Designing a minibinder against a Paenibacillaceae cell division protein

The target is a cell division protein from Paenibacillaceae, with the sequence MITVKTHIEISAPIQVCFDLSRDIEIHTQTVWKHTKEKAIMGITTGLIGSGQTVTFEATHFLVRQRLTSKITDYKEPYIFVDEMQKGAFKSLRHVHEFKQIDGKTLMTDTLNFEAPFGIIGKAVERLILKKYMKKFLEHRNYQLKKLAEEHVKAAREDTNF

The starting minibinder, which is the first parent, is DDDEDYEELEALIEEAARKGGASPELVYRAKELAYRFFFDEDFDYGEDLEEFLETLERILRAQ

Predicted complex (target, then binder):
């Protein structure tokens, strides 16, 4: 079991961050471009909610692969959990947590997964996947932060005139 | 810890290279890519990762 945990502070309301995090179109905009990630089944556009699924197709580690996730726990706007139903890992569970702090949102991502083992060795694969998944989350979360903060800026400009 | 994880990976590369008889040039390249993977902010998780995984496969599966 490998655990990756990340934190990021976002200058936007908790509901904005929560909704952007579960917006399928935002997800495909915020991940690394080289993955060419797209949603192909389930909720393919808009907001995903409790009990719903999505299948993404993306290129990771030179392999075009599919991953089906289901929202298995959901308490808006504080937490949602997605769990892999089908994909390359033995298990993959992603907890998204949101806490409102002084007009900002602390977004915490916890990723728990078990590697498929056997491509390039258990120890090597574990070390590479741990670092890769952490960098993947950090990039996606930074992009989401930028979008959330720009959303707030645009809304303020509209209301000031 | 990236320092500890890099050191563990470097040791695994060296052990596999010794066991499988990988060339010094291949081992040097693998360790260079491993270092960049952990510490180079400009590491490309597409093309650079592709080269890194191919290099590791040559060392780790060349037995």
């Amino acid at each position: 079991m490998i655990t990756v945990k990340t934190h990021i502070e976002i200058s936007a309301p908790i509901q904005v961050c929560f909704d952007l995090s579960r917006d399928i179109e935002i997800h495909t905009q915020t991940v690394w471009k080289h993955t060419k990630e797209k949603a192909i089944m389930g909720i393919t556009t808009g907001l995903i909610g409790s009990g719903q699924t999505v299948t993404f197709e993306a290129t990771h580690f030179l392999v075009r692969q599919r991953l089906t996730s289901k929202i298995t726990d959901y308490k808006e706007p504080y937490i949602f959990v997605d769990e892999m139903q089908k994909g390359a890992f033995k298990s993959l569970r992603h907890v998204h947590e949101f806490k409102q702090i002084d007009g900002k949102t602390l977004m915490t991502d916890t990723l728990n997964f078990e590697a498929p083992f056997g491509i390039i060795g258990k120890a090597v694969e574990r070390l590479i996947l741990k670092k890769y998944m952490k960098k993947f989350l950090e990039h996606r979360n930074y992009q989401l932060k930028k979008l959330a903060e720009e959303h707030v800026k645009a809304a303020r400009e509209d209301t000031n005139f | 810890d990236d320092d500890e994880d890099y050191e563990e990976l470097e040791a695994l590369i060296e052990e596999a290279a010794r066991k499988g008889g990988a060339s010094p040039e291949l081992v040097y390249r693998a360790k260079e890519l491993a270092y960049r993977f952990f510490f180079d902010e400009d590491f490309d998780y597409g093309e650079d990762l592709e080269e890194f995984l191919e290099t590791l496969e040559r060392i780790l599966r060349a037995q």

All structures and changes in binding described here are predicted, and none is measured.

What is the predicted effect of p.Phe37Leu + p.Phe52Glu + p.Arg61Ile on binding? Binding suffers greatly. Both phenylalanines, in binder helices 2 and 3, rest against target Ile128. Leu37 keeps only target Lys131, neither Glu52 nor loop residue Ile61 makes a steady contact, and the binder shifts. Stripping the aromatic cover from a hydrophobic residue probably contributes.

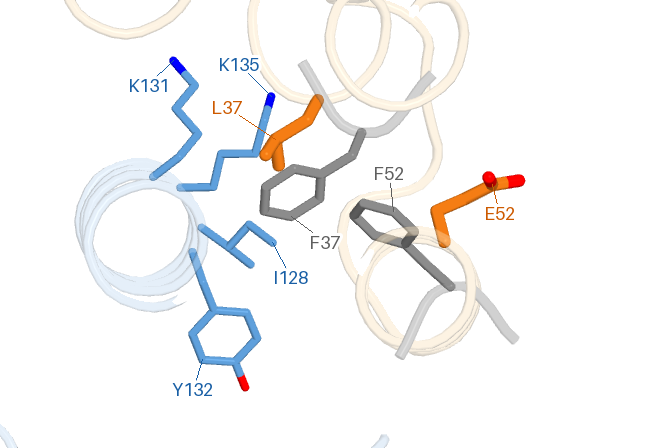
The site of p.Phe37Leu + p.Phe52Glu with target Ile128, Lys131, Tyr132 and Lys135, showing old side chains in gray, new ones in orange and target residues in blue. Each close-up shows one of several predicted models, with close polar atoms joined by dashes; the discussion ignores those that don't recur across predictions.

Does p.Glu50Met + p.Glu54Asp + p.Leu60Gln do anything to modelled binding? Yes, it weakens it. In binder helix 3, Met50 still meets target Leu62, and Asp54 has no steady partner. The clearest change is at position 60, where leucine sits against target Ile120 and Val124 but glutamine only grazes Ile119 and Ile120. A polar amide seems ill suited to this greasy patch.

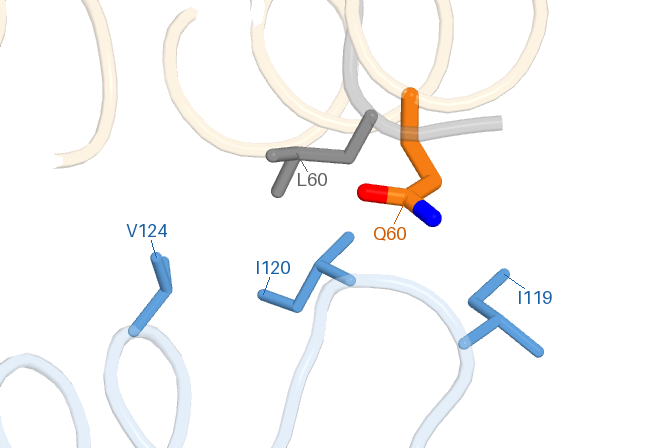
The site of p.Leu60Gln with target Ile119, Ile120 and Val124.

Is p.Asp1Ser + p.Glu14Asp + p.Arg61Phe predicted to retain, exceed or fall short of the parent's binding? It roughly retains it, and the parent stays. Binder positions 1 and 14 have no steady target contact before or after. Phe61 settles on target Ile119 and Ile120, where arginine only brushes Ile119, but the added contact brings no evident gain.

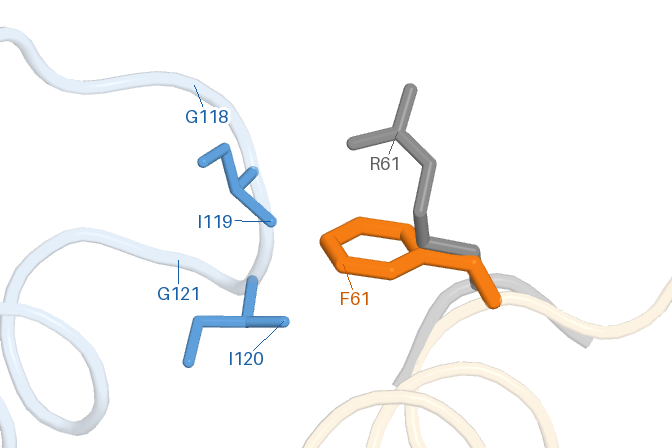
The site of p.Arg61Phe with target Gly118, Ile119, Ile120 and Gly121.

Is predicted binding enhanced by p.Glu10Lys + p.Leu49His + p.Glu50Arg + p.Leu56Ile? No, it is greatly diminished. The variant cannot be placed reliably on the target, so its contacts are unknown. The parent's Leu49 lies against target Phe61 and Tyr132, and its Glu50 against target Leu62. A more polar histidine in that aromatic setting is one possible cause, alongside the two charge reversals.

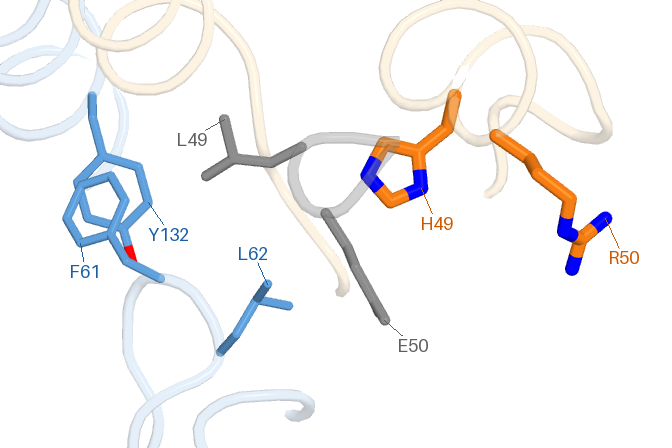
The site of p.Leu49His + p.Glu50Arg, laid onto the parent's pose, with target Phe61, Leu62 and Tyr132.

Is p.Glu8Gln + p.Leu9Val expected to outperform the parent? No, it underperforms. Both residues, in binder helix 1, still touch target Leu127. However, uncharged Gln8 gives up the salt bridge to target Arg126, and the shorter Val9 no longer reaches target Val124, which binder Leu60 also loses. Either the missing charge or the thinner packing could be responsible.

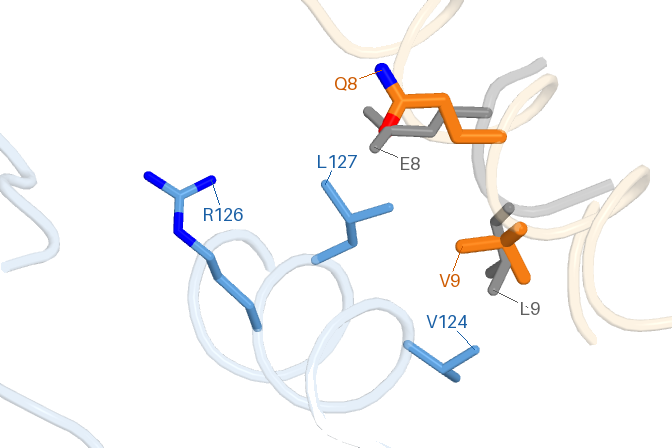
The site of p.Glu8Gln + p.Leu9Val with target Val124, Arg126 and Leu127.

Is p.Leu49Phe + p.Leu60Tyr + p.Arg61Tyr a stronger or a weaker predicted binder than the parent? A stronger one, and it becomes the parent. Binder Phe49 keeps target Phe61 and Tyr132 and adds Ile128, which binder Leu53 releases. Tyr60 preserves the contacts with target Ile120 and Val124, while Tyr61 lies against target Ile119 and hydrogen-bonds to its backbone. Broad rings plausibly cover these nonpolar surfaces better, though the three substitutions share the credit.

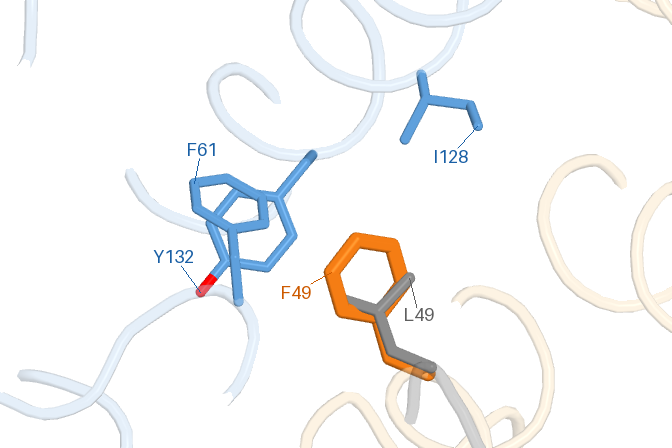
The site of p.Leu49Phe with target Phe61, Ile128 and Tyr132.

How does p.Phe39Leu + p.Leu56Ile affect computed binding? Binding improves, and this variant is the new parent. Binder position 39, in helix 2, has no steady target contact either way, and Ile56, in helix 3, skims target Ile120 and Val124 much as leucine does. Elsewhere, binder Phe38 gains target Leu127, and binder Asp5 loses its salt bridge to target Lys130. The contacts do not clearly explain the gain.

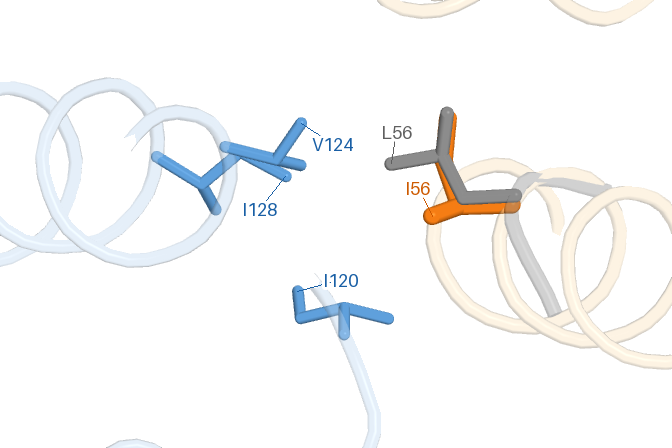
The site of p.Leu56Ile with target Ile120, Val124 and Ile128.

Does p.Phe38Leu + p.Tyr45His change predicted binding at all? Yes, it weakens it. Binder Leu38 keeps target Lys131 but loses Leu127. In the binder's loop, His45 retains target Trp32, Lys135 and the backbone hydrogen bond to His34, but loses Tyr132. Both replacements are smaller, and the reduced coverage may outweigh a new salt bridge from binder Asp5 to target Lys131.

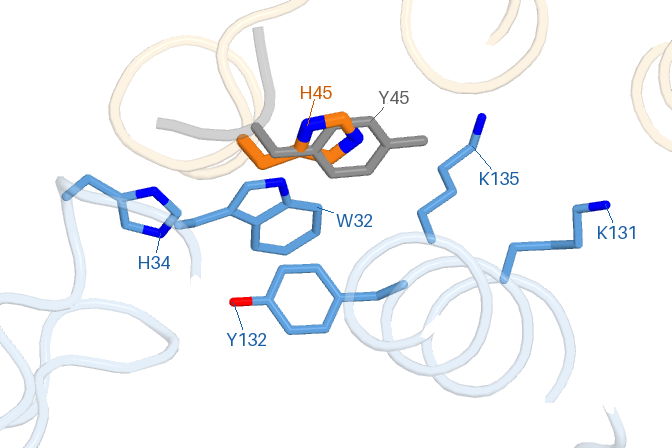
The site of p.Tyr45His with target Trp32, His34, Lys131, Tyr132 and Lys135.

Does p.Asp5Gln + p.Tyr45Trp match, exceed or fall short of the parent in modelled binding? It falls short. Binder Gln5 still touches target Leu127, and Trp45 keeps all of tyrosine's partners while adding target Lys131. Binder Phe37 loses target Tyr132, so the bulkier ring may disturb its neighbours, but the lost negative charge near the target's lysines could also matter.

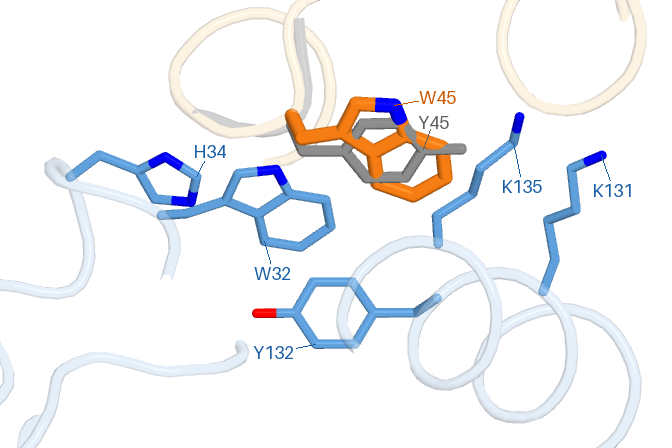
The site of p.Tyr45Trp with target Trp32, His34, Lys131, Tyr132 and Lys135.

Does p.Phe38Gln + p.Tyr45Phe + p.Tyr60Ser + p.Tyr61Pro enhance predicted binding? No, it diminishes it sharply. Binder Phe45 preserves tyrosine's contacts, which points toward the other substitutions. Gln38 trades packing against target Leu127 and Lys131 for a backbone hydrogen bond to Lys131. Ser60 only brushes target Ile120, and Pro61 lets go of target Ile119. Removing three rings probably leaves too much hydrophobic surface uncovered.

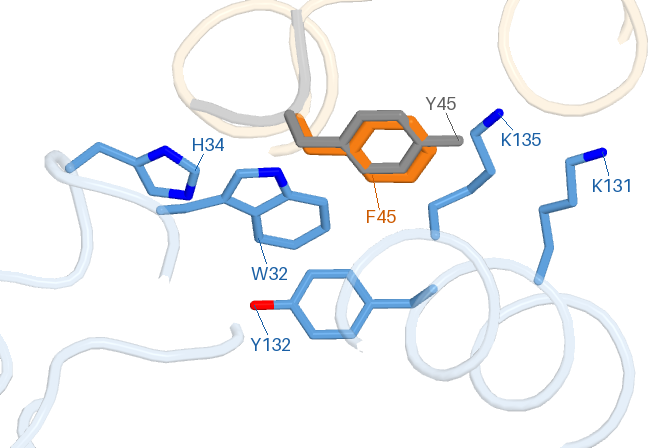
The site of p.Tyr45Phe with target Trp32, His34, Lys131, Tyr132 and Lys135.

Is it fair to say that p.Asp2Glu + p.Leu9Pro + p.Phe38Tyr + p.Tyr45Arg beats the parent in predicted binding? No, it does far worse, and no trustworthy binding position emerges. Proline may disrupt binder helix 1 where Leu9 meets target Val124 and Leu127. Arg45 would also bring positive charge close to target Lys135. Neither explanation is tested separately.

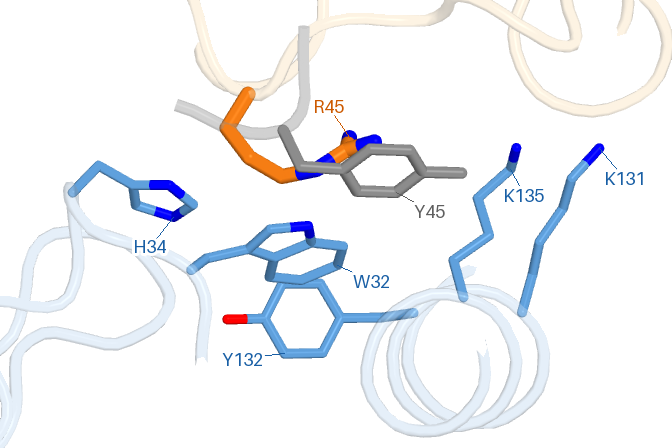
The site of p.Tyr45Arg with target Trp32, His34, Lys131, Tyr132 and Lys135.

Is p.Leu12Phe + p.Phe37Val + p.Leu53Pro + p.Tyr61Phe expected to bind more strongly or more weakly than the parent? Much more weakly, and its placement is uncertain. Valine has little of the reach that lets binder Phe37 span target Ile128, Lys131 and Tyr132. Proline may also distort binder helix 3 where Leu53 meets target Phe61 and Leu62.

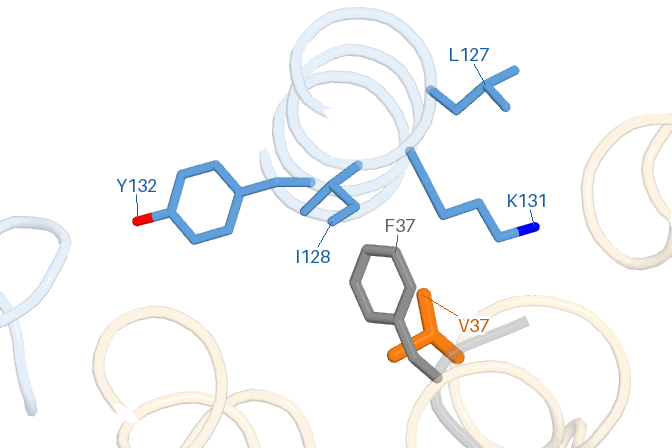
The site of p.Phe37Val with target Leu127, Ile128, Lys131 and Tyr132.

What does p.Asp5Ser + p.Tyr45Gln + p.Glu54Gly + p.Ile56Leu do to modelled binding? Binding suffers. Binder Gln45, like histidine, keeps the backbone hydrogen bond to target His34 but loses Tyr132. Ser5 only grazes target Leu127, and Gly54 drops a faint contact with target Leu62 and may loosen helix 3. Leu56 rests on target Ile120, apparently without making up for these losses.

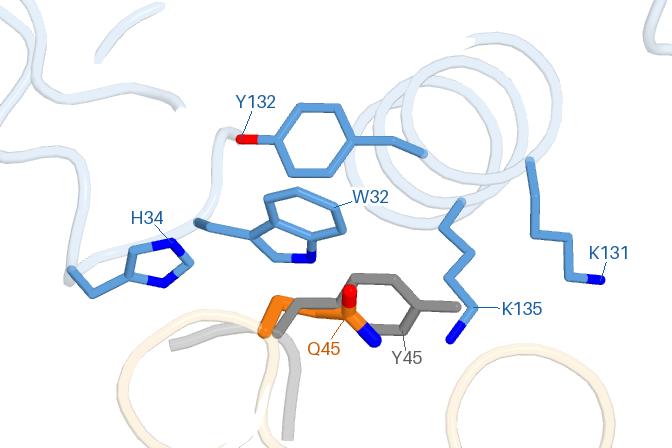
The site of p.Tyr45Gln with target Trp32, His34, Lys131, Tyr132 and Lys135.

Does p.Phe37Met + p.Phe49Ile + p.Glu57Ala + p.Tyr60Gln alter computed binding? Yes, it weakens it. Binder Met37 keeps phenylalanine's partners, and Ala57 lightly touches target Ile119 and Ile120. However, Ile49 loses target Ile128 and Gln60 loses target Val124. These losses fit the earlier suggestion that positions 49 and 60 suit large, mostly nonpolar side chains.

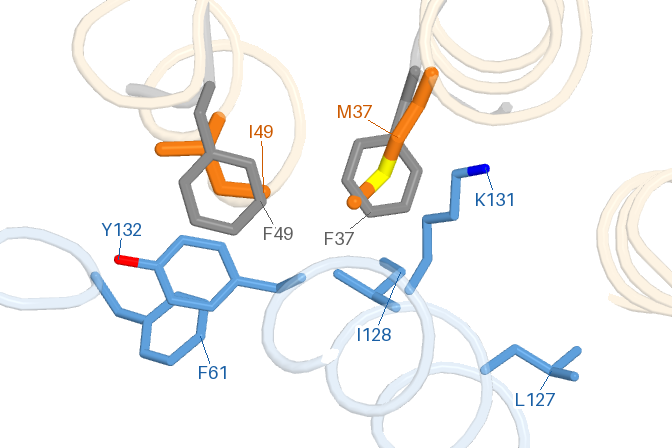
The site of p.Phe37Met + p.Phe49Ile with target Phe61, Leu127, Ile128, Lys131 and Tyr132.

Does predicted binding of p.Leu12Ala + p.Tyr28Glu + p.Glu57Ile + p.Ile59Val equal, exceed or fall short of the parent's? It exceeds it, and this variant becomes the parent. In binder helix 3, Ile57 reaches target Ile119, where glutamate has no steady contact. Ala12 gives up leucine's packing on target Ala123 and only skims Val124, while positions 28 and 59 have no steady partners. The new hydrophobic contact is a plausible but unisolated source of the gain.

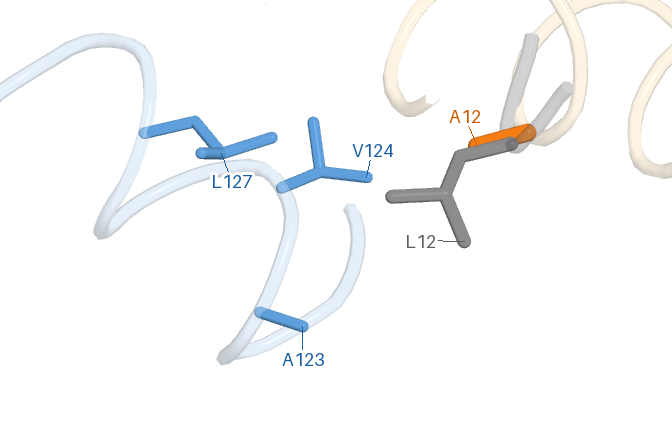
The site of p.Leu12Ala with target Ala123, Val124 and Leu127.

Is modelled binding enhanced by p.Tyr45His + p.Glu50Phe? No, it is diminished. Binder His45 again loses target Tyr132, and Phe50 finds only target Leu62, which glutamate already touches. Binder Phe37 regains target Tyr132 and binder Glu41 forms a salt bridge to target Lys135, but these apparently do not compensate.

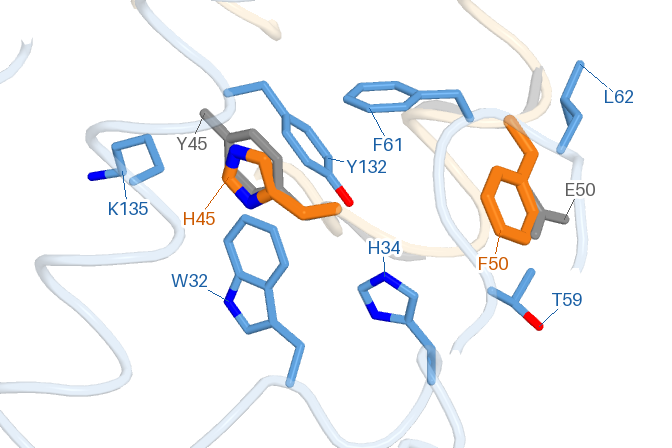
The site of p.Tyr45His + p.Glu50Phe with target Trp32, His34, Phe61, Leu62, Tyr132 and Lys135.

The best design carries p.Leu12Ala + p.Tyr28Glu + p.Phe39Leu + p.Leu49Phe + p.Leu56Ile + p.Glu57Ile + p.Ile59Val + p.Leu60Tyr + p.Arg61Tyr. It is predicted to bind far better than the start, with a confidently modelled interface. Its sequence is DDDEDYEELEAAIEEAARKGGASPELVERAKELAYRFFLDEDFDYGEDFEEFLETIIRVYYAQ

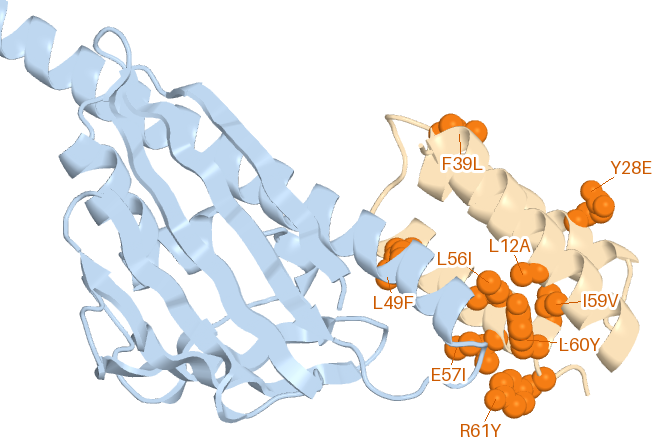
The whole final complex, with the target in pale blue, the binder in pale orange and side chains that differ from the start as orange spheres.

For this target, the predictions favor broad hydrophobic coverage, though each position is judged only alongside other substitutions. Binder Phe37, Phe49 and Phe52 surround target Ile128, Phe38 covers target Leu127 and Lys131, and Phe49 and Leu53 meet target Phe61. Binder Tyr45 spans target Trp32, Tyr132 and Lys135, and every variant replacing it does worse. Target Ile119 and Ile120 suit isoleucines at binder positions 56 and 57 and tyrosines at 60 and 61, with Tyr61 adding a hydrogen bond. In helix 1, the favored design keeps Leu9 against target Val124 and an acidic Asp2 beside target Lys131, while position 12 tolerates alanine. The predictions argue against shrinking the central aromatic residues, putting small or strongly polar side chains at 49, 52 or 60, and introducing proline into the binding helices.